# Side-chain replacements in a minibinder against a Bacillaceae acylphosphatase

The target is an acylphosphatase from Bacillaceae.

Target sequence: MGIGLWKEVIDVKRYHAIVSGRVQGVGFRFQAQMNAQTHDLTGWVRNKSNGDVELEIQGDPKNIETFFESLHTLRFPAKIKHIEQNEKEPLPHEKKFVIYH

Starting binder: DEEEEEEEEEELKRRILRIFQRVTEEYERLVEENGKEDEEIKEKGHRMVQEELKRLRERLKRKGEERKARGLERFMRDML

Co-folded model of the target and the binder:
């Protein structure tokens, strides 16, 4: 019984990221959502006025790593030049990965 | 009902993803043949995506799947 309490705390991370490249008007937010869903991750993604895409992603750290790796493999229509990411505190009760318009 | 609509939306998203994957494979072959990814090749790639999505839309309309066809039109407007 005591071991279960500690497992509940250590399996979730959250990141904020700014993505630059060919990432607006090319279905990138859609592909990010599909990748997040495939890896059981939650968060959101939106276009920024400067042409970048901003996102937050939360879940199992290994799945988050795979999520970012998958984004870097995109060749068309979207193609990433750079991702700047920073860790954030996880949010409780987040259930979906949503696209903001 | 809401559950059926969600299943239809998810199925549409997977069909769109398969189109992106197929076009990406062909696009990569075109870039390799051309020796570089120039603006003409990029434009050809975008046309290929648009044409595949238009064909999907027409198939959905012919089958009477109007909700999916409208969803696809929204996707093309909002994401491309």

All structures and binding outcomes here are computational predictions, and none has been measured.

## The end of helix 3 and the middle of helix 2

The first mutant was D78→L, in binder helix 3, where D78 made a backbone hydrogen bond to target R29. Predicted binding was essentially unchanged, so the starting design remained the running best. Leucine kept the bond, which needs no particular side chain, and added a contact with target H101.

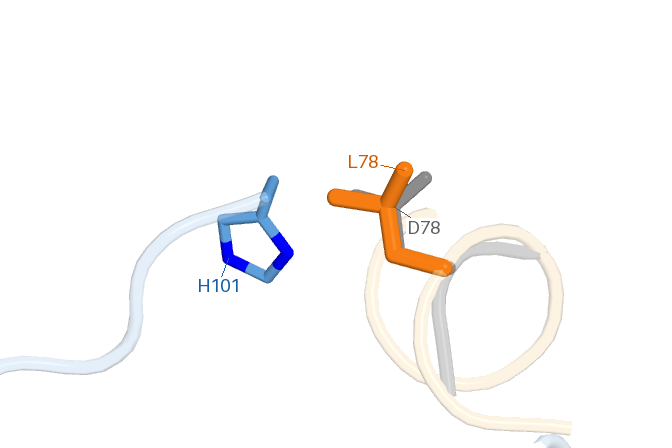
D78→L beside target H101, with the old side chain gray, the new one orange and target residues blue. Only one of the repeated predictions is pictured each time, with dashes for its possible hydrogen bonds; the description keeps to bonds found in a majority of the models.

V49→I changed a helix 2 residue that rested against target F76. Predicted binding improved, and this became the running best. Isoleucine lay against target P77 instead, and its extra carbon may have filled the space beside that nonpolar ring better. The gain came despite a few lost contacts, including a salt bridge from binder E37 to target K79.

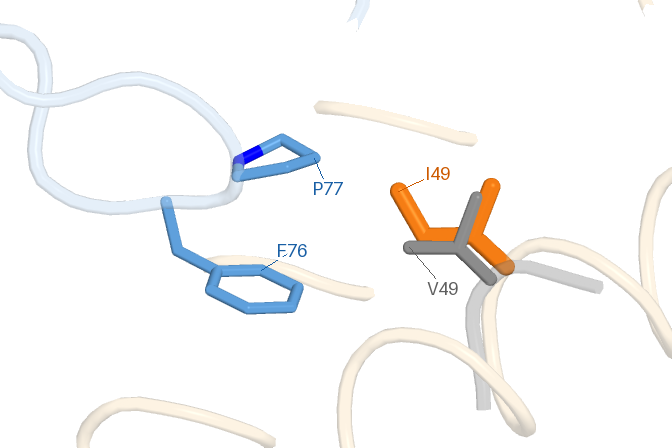
V49→I with target F76 and P77.

## Around target F30 and the R75–P77 loop

E28→A and E37→W came together. Binder E28, in helix 1, grazed target R75, while E37, in a loop, formed a salt bridge with target R22. Computed binding went down sharply, and no reliable pose emerged. Removing two acids near a basic patch could explain this, as could the bulk of tryptophan.

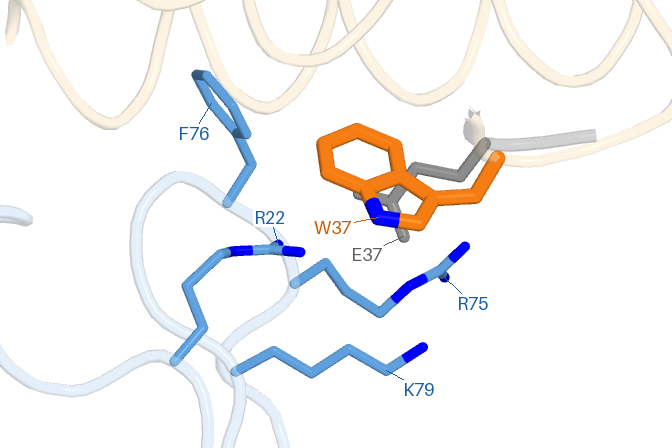
E37→W laid onto the earlier design's pose, near target R22, R75, F76 and K79.

K13→P replaced a helix 1 lysine that lay across target F30 and M34 and hydrogen-bonded to Q33. Predicted affinity fell steeply, leaving the binder without a trustworthy placement. Proline offers neither the long chain nor the amino group of lysine, and it probably disrupted the helix too.

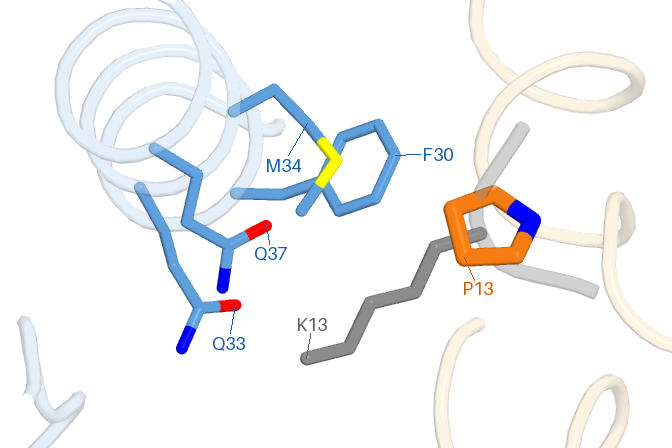
K13→P with target F30, Q33, M34 and Q37.

G45→A added a methyl group in helix 2, where glycine just brushed target F76. It was predicted to weaken binding greatly, and the complex could not be modelled with confidence. Glycine may leave room that the target's ring or the binder's own helices need.

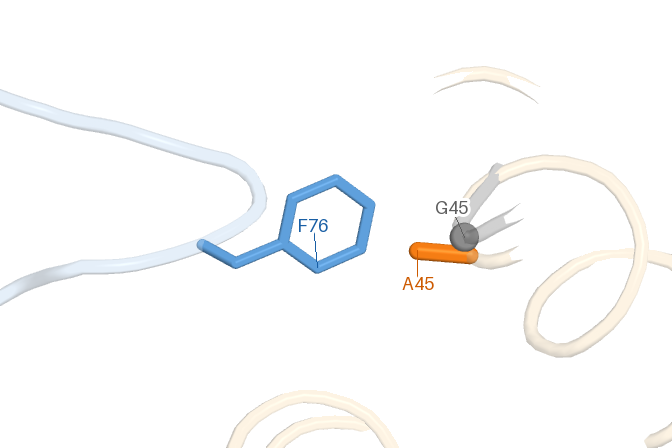
G45→A laid onto the earlier design's pose, beside target F76.

F20→M exchanged a helix 1 ring that sat against target G27 and P77. Predicted binding was severely reduced, again with no dependable pose. A flexible methionine is likely a poor substitute for a flat, rigid ring against glycine and proline.

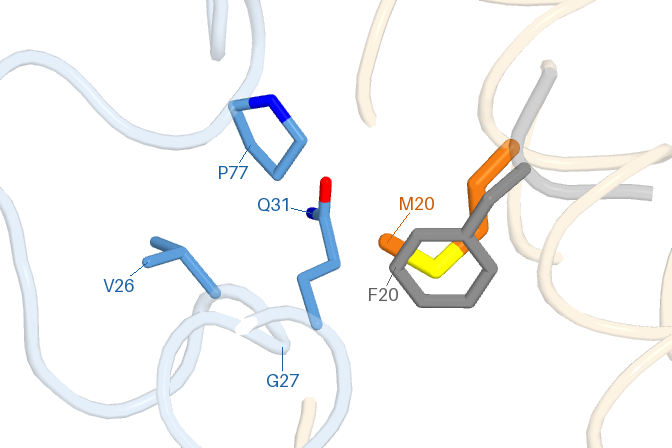
F20→M with target V26, G27, Q31 and P77.

The next mutant combined L17→W in helix 1 with H46→F in helix 2. Binder L17 touched target F30 and M34, and H46 touched target F76. Predicted affinity rose, and both replacements joined I49 in the running best. Tryptophan kept the leucine's partners and added a hydrogen bond to target Q31, while phenylalanine reached target V26, F76 and P77. Both plausibly covered more nonpolar surface, but neither was tested alone, so the credit cannot be divided.

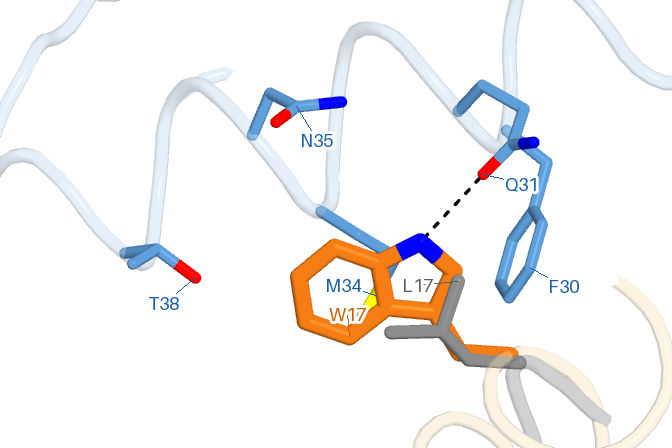
L17→W with target F30, Q31, M34, N35 and T38.

## The binder's C-terminus and the edges of the interface

M79→D put a charge near the end of helix 3. Binder M79 made backbone hydrogen bonds with target V26 and G27, and its side chain leaned on target R29 and I99. Computed binding held level, and the replacement was not kept. Aspartate retained the G27 bond and gained a salt bridge to R29 and a hydrogen bond to target H101. These polar contacts apparently made up for what was lost.

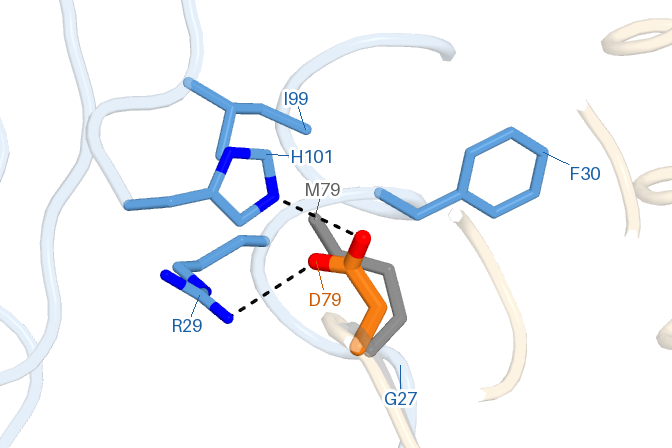
M79→D with target G27, R29, F30, I99 and H101.

M79→D was then paired with Y27→F, which removed the hydroxyl from a helix 1 tyrosine lying against target F76. Predicted binding dropped heavily. Phenylalanine touched target R75 and F76, but D79 kept only its H101 bond, and the hydrogen bonds from binder W17 and T24 to the target disappeared. Since M79→D alone had been neutral, suspicion fell on Y27→F or the combination.

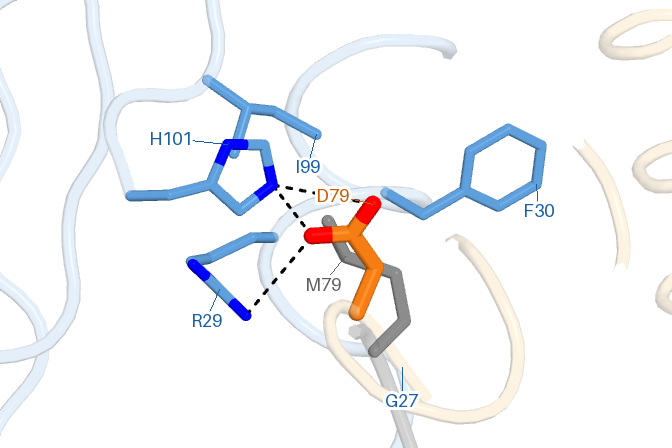
M79→D in the double mutant, with target G27, R29, F30, I99 and H101.

E10→Q neutralized a helix 1 glutamate that hydrogen-bonded to target Q37. Predicted binding stayed about the same, and E10 was retained. Glutamine only skimmed Q37, suggesting that this bond contributed little.

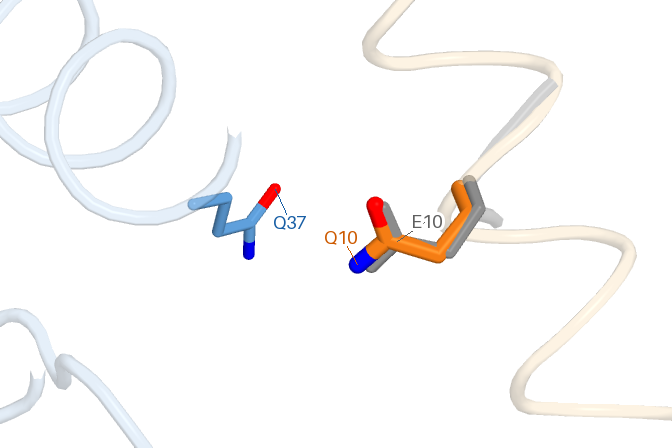
E10→Q beside target Q37.

E37→Q and L80→V altered two binder loop residues. In the running best, E37 formed a salt bridge with target K79, and the terminal L80 contacted target V26. Computed binding went far down. Q37 in the binder found no stable partner, V80 only grazed target G25, and binder M79 lost its packing against target R29 and I99. The missing charge, a loosened tail or both may have been responsible.

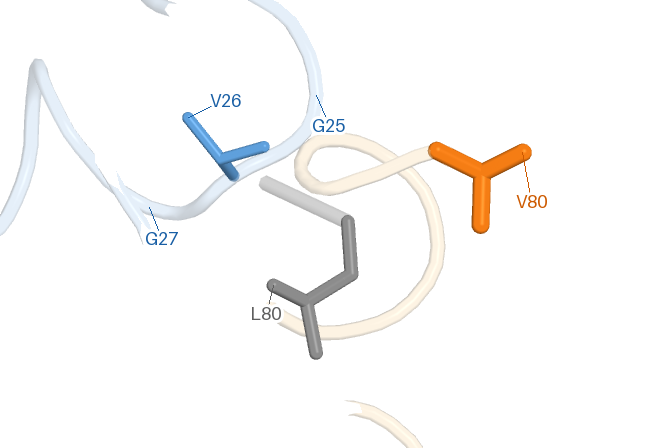
L80→V with target G25, V26 and G27.

## Both faces of the site, from target M34 to K79

Y27→F was next made alone, at the binder tyrosine next to target F76. It was predicted to weaken binding greatly, even without D79. The ring still met F76 and also reached target R75, but binder W17 and E10 lost their hydrogen bonds, and K13 lost contact with target M34. The tyrosine hydroxyl had shown no bond to the target, so its direct contacts do not explain the drop. It may have helped position helix 1.

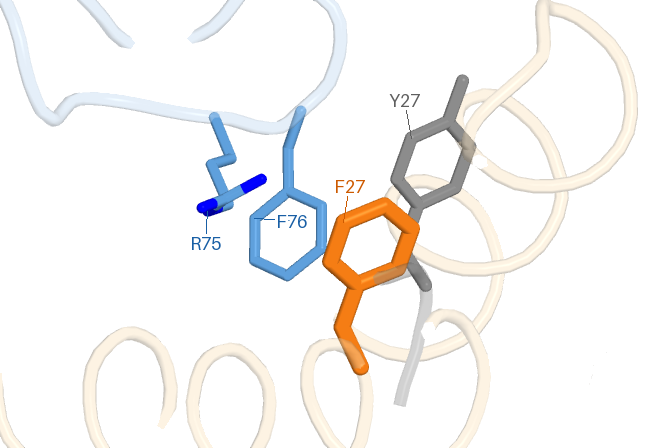
Y27→F with target R75 and F76.

E10→S with E37→Q removed the binder acids that paired with target Q37 and K79, respectively. Predicted affinity fell a long way. Serine made no lasting contact, glutamine merely brushed target R75, and binder W17 and T24 lost their hydrogen bonds. The earlier tolerance of E10→Q pointed toward position 37, although serine is shorter than glutamine and could have mattered too.

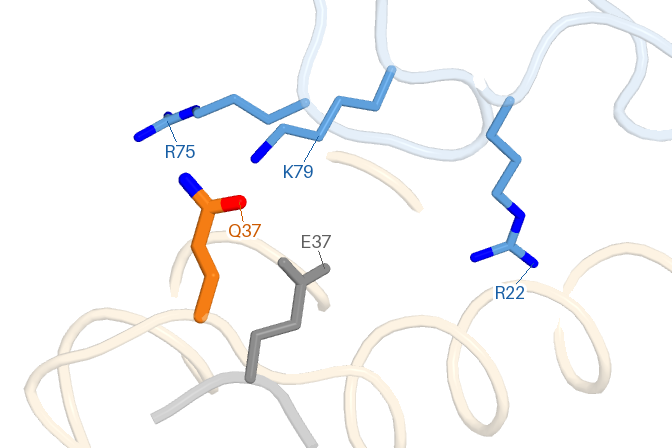
E37→Q near target R22, R75 and K79.

Y27→D swapped the binder ring beside target F76 for a short acid. Predicted binding was greatly reduced. Aspartate made no steady target contact, even with target R75 nearby. As with phenylalanine here, the W17 hydrogen bond and the contact between binder K13 and target M34 were lost, hinting at a shift along helix 1.

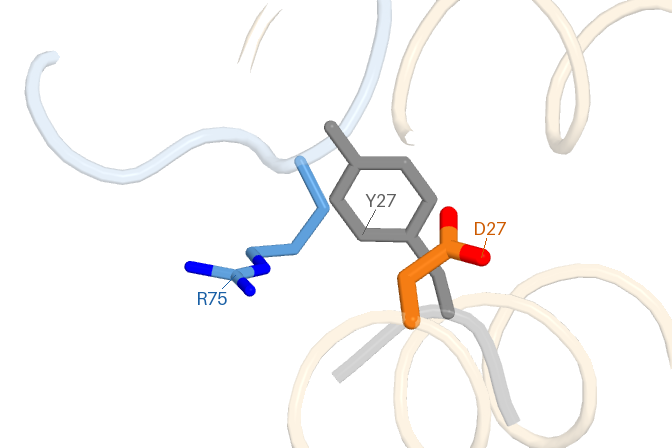
Y27→D near target R75, with the old binder laid onto the new pose.

I16→V and F20→L shrank two helix 1 side chains. Binder I16 contacted target F30, and F20 contacted target G27 and P77. Computed binding plunged, and no credible pose was found. Losing the ring fitted the earlier F20→M result, but the shorter valine may also have contributed.

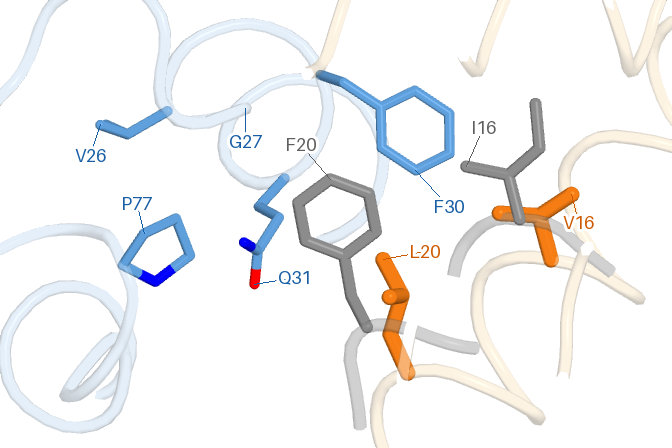
F20→L and I16→V with target V26, G27, F30, Q31 and P77.

Y27→T put a small, branched alcohol in place of the binder tyrosine that touched target F76. Predicted affinity fell, though less than with phenylalanine or aspartate. Threonine had no steady target partner, and the same W17 and K13 contacts vanished. Neither a ring nor a hydroxyl alone seemed to replace tyrosine, and the contacts do not show why threonine cost less.

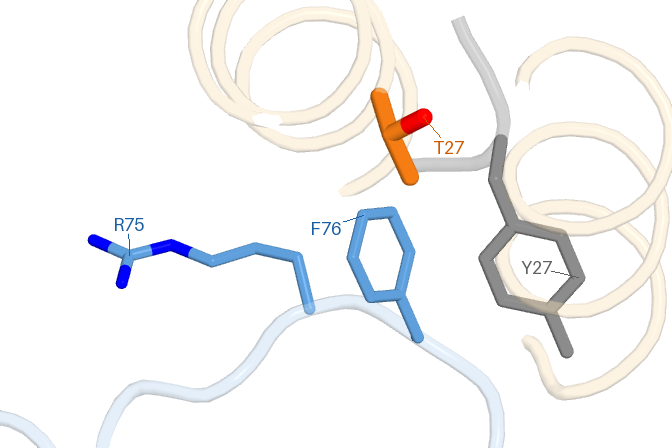
Y27→T with target R75 and F76.

E37→K and F46→I changed the binder acid paired with target K79 and the ring that spanned target V26, F76 and P77. Computed binding went down substantially. Lysine found no stable partner, and isoleucine kept only P77. A positive charge facing a basic patch and reduced nonpolar coverage were both plausible causes.

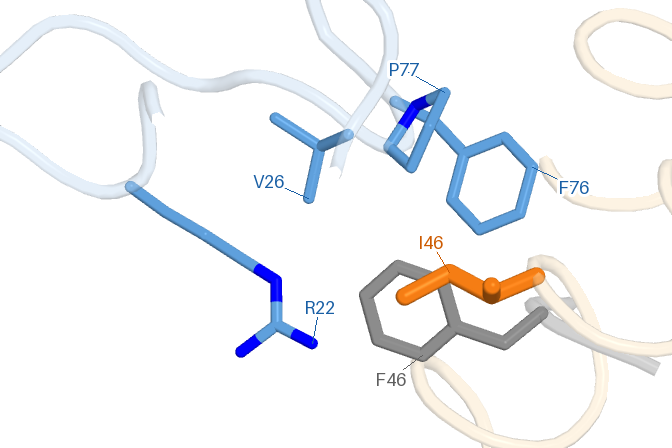
F46→I with target R22, V26, F76 and P77.

F20→M and Y27→F were combined, replacing the binder residue against target G27 and P77 and the one against F76. Predicted binding was much reduced, as it had been for each separately. Methionine contacted target F30 and Q31 instead, while F27 stayed on F76. Binder W17 lost its hydrogen bond, F46 left target F76 and L80 left target V26, suggesting a disturbance across the interface.

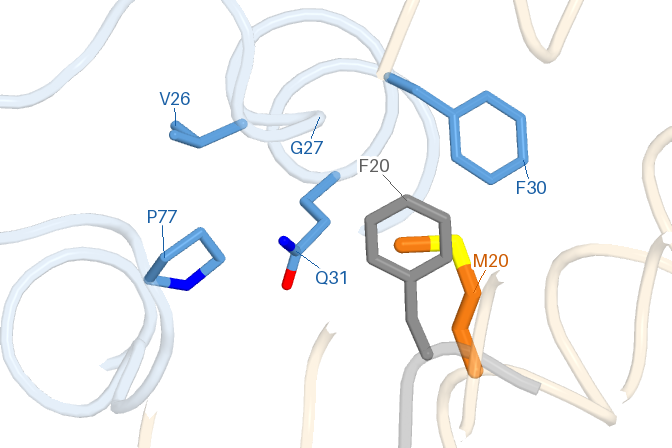
F20→M in the double mutant, with target V26, G27, F30, Q31 and P77.

## The whole interface

The best design overall carried L17→W, H46→F and V49→I. Its predicted binding was far stronger than that of the starting design, and its interface was modelled with confidence.

Final binder: DEEEEEEEEEELKRRIWRIFQRVTEEYERLVEENGKEDEEIKEKGFRMIQEELKRLRERLKRKGEERKARGLERFMRDML

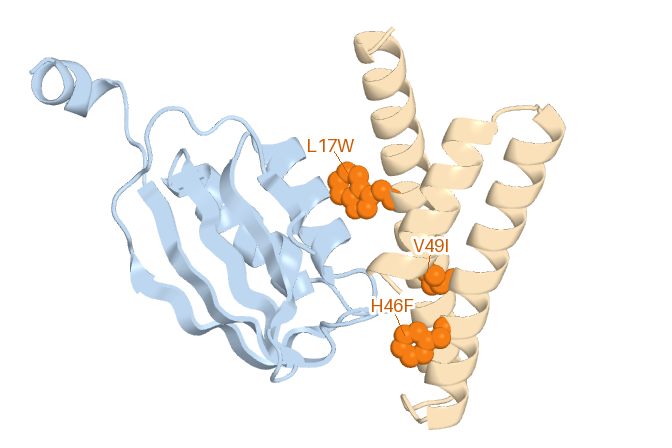
The final complex, with the target pale blue, the binder pale orange and the changed side chains as orange spheres.

The predictions favored broad nonpolar coverage of two target patches. At F30 and M34, binder I16, W17, F75 and the long chain of K13 supplied it, with hydrogen bonds from K13 to target Q33 and from W17 to target Q31. At target V26, G27, F76 and P77, the favored binder set was phenylalanine at 20 and 46, isoleucine at 49 and specifically tyrosine at 27, with T24 bonding to the F76 backbone.

Keeping binder E37 near target R22 and K79, and L80 against target V26, also looked favorable, although neither was changed alone. Binder positions 10, 78 and 79 each tolerated the one replacement tested singly, without gain. The predictions argued against proline at binder position 13, even a methyl group at 45, aliphatic side chains at 20, and phenylalanine, aspartate or threonine at 27.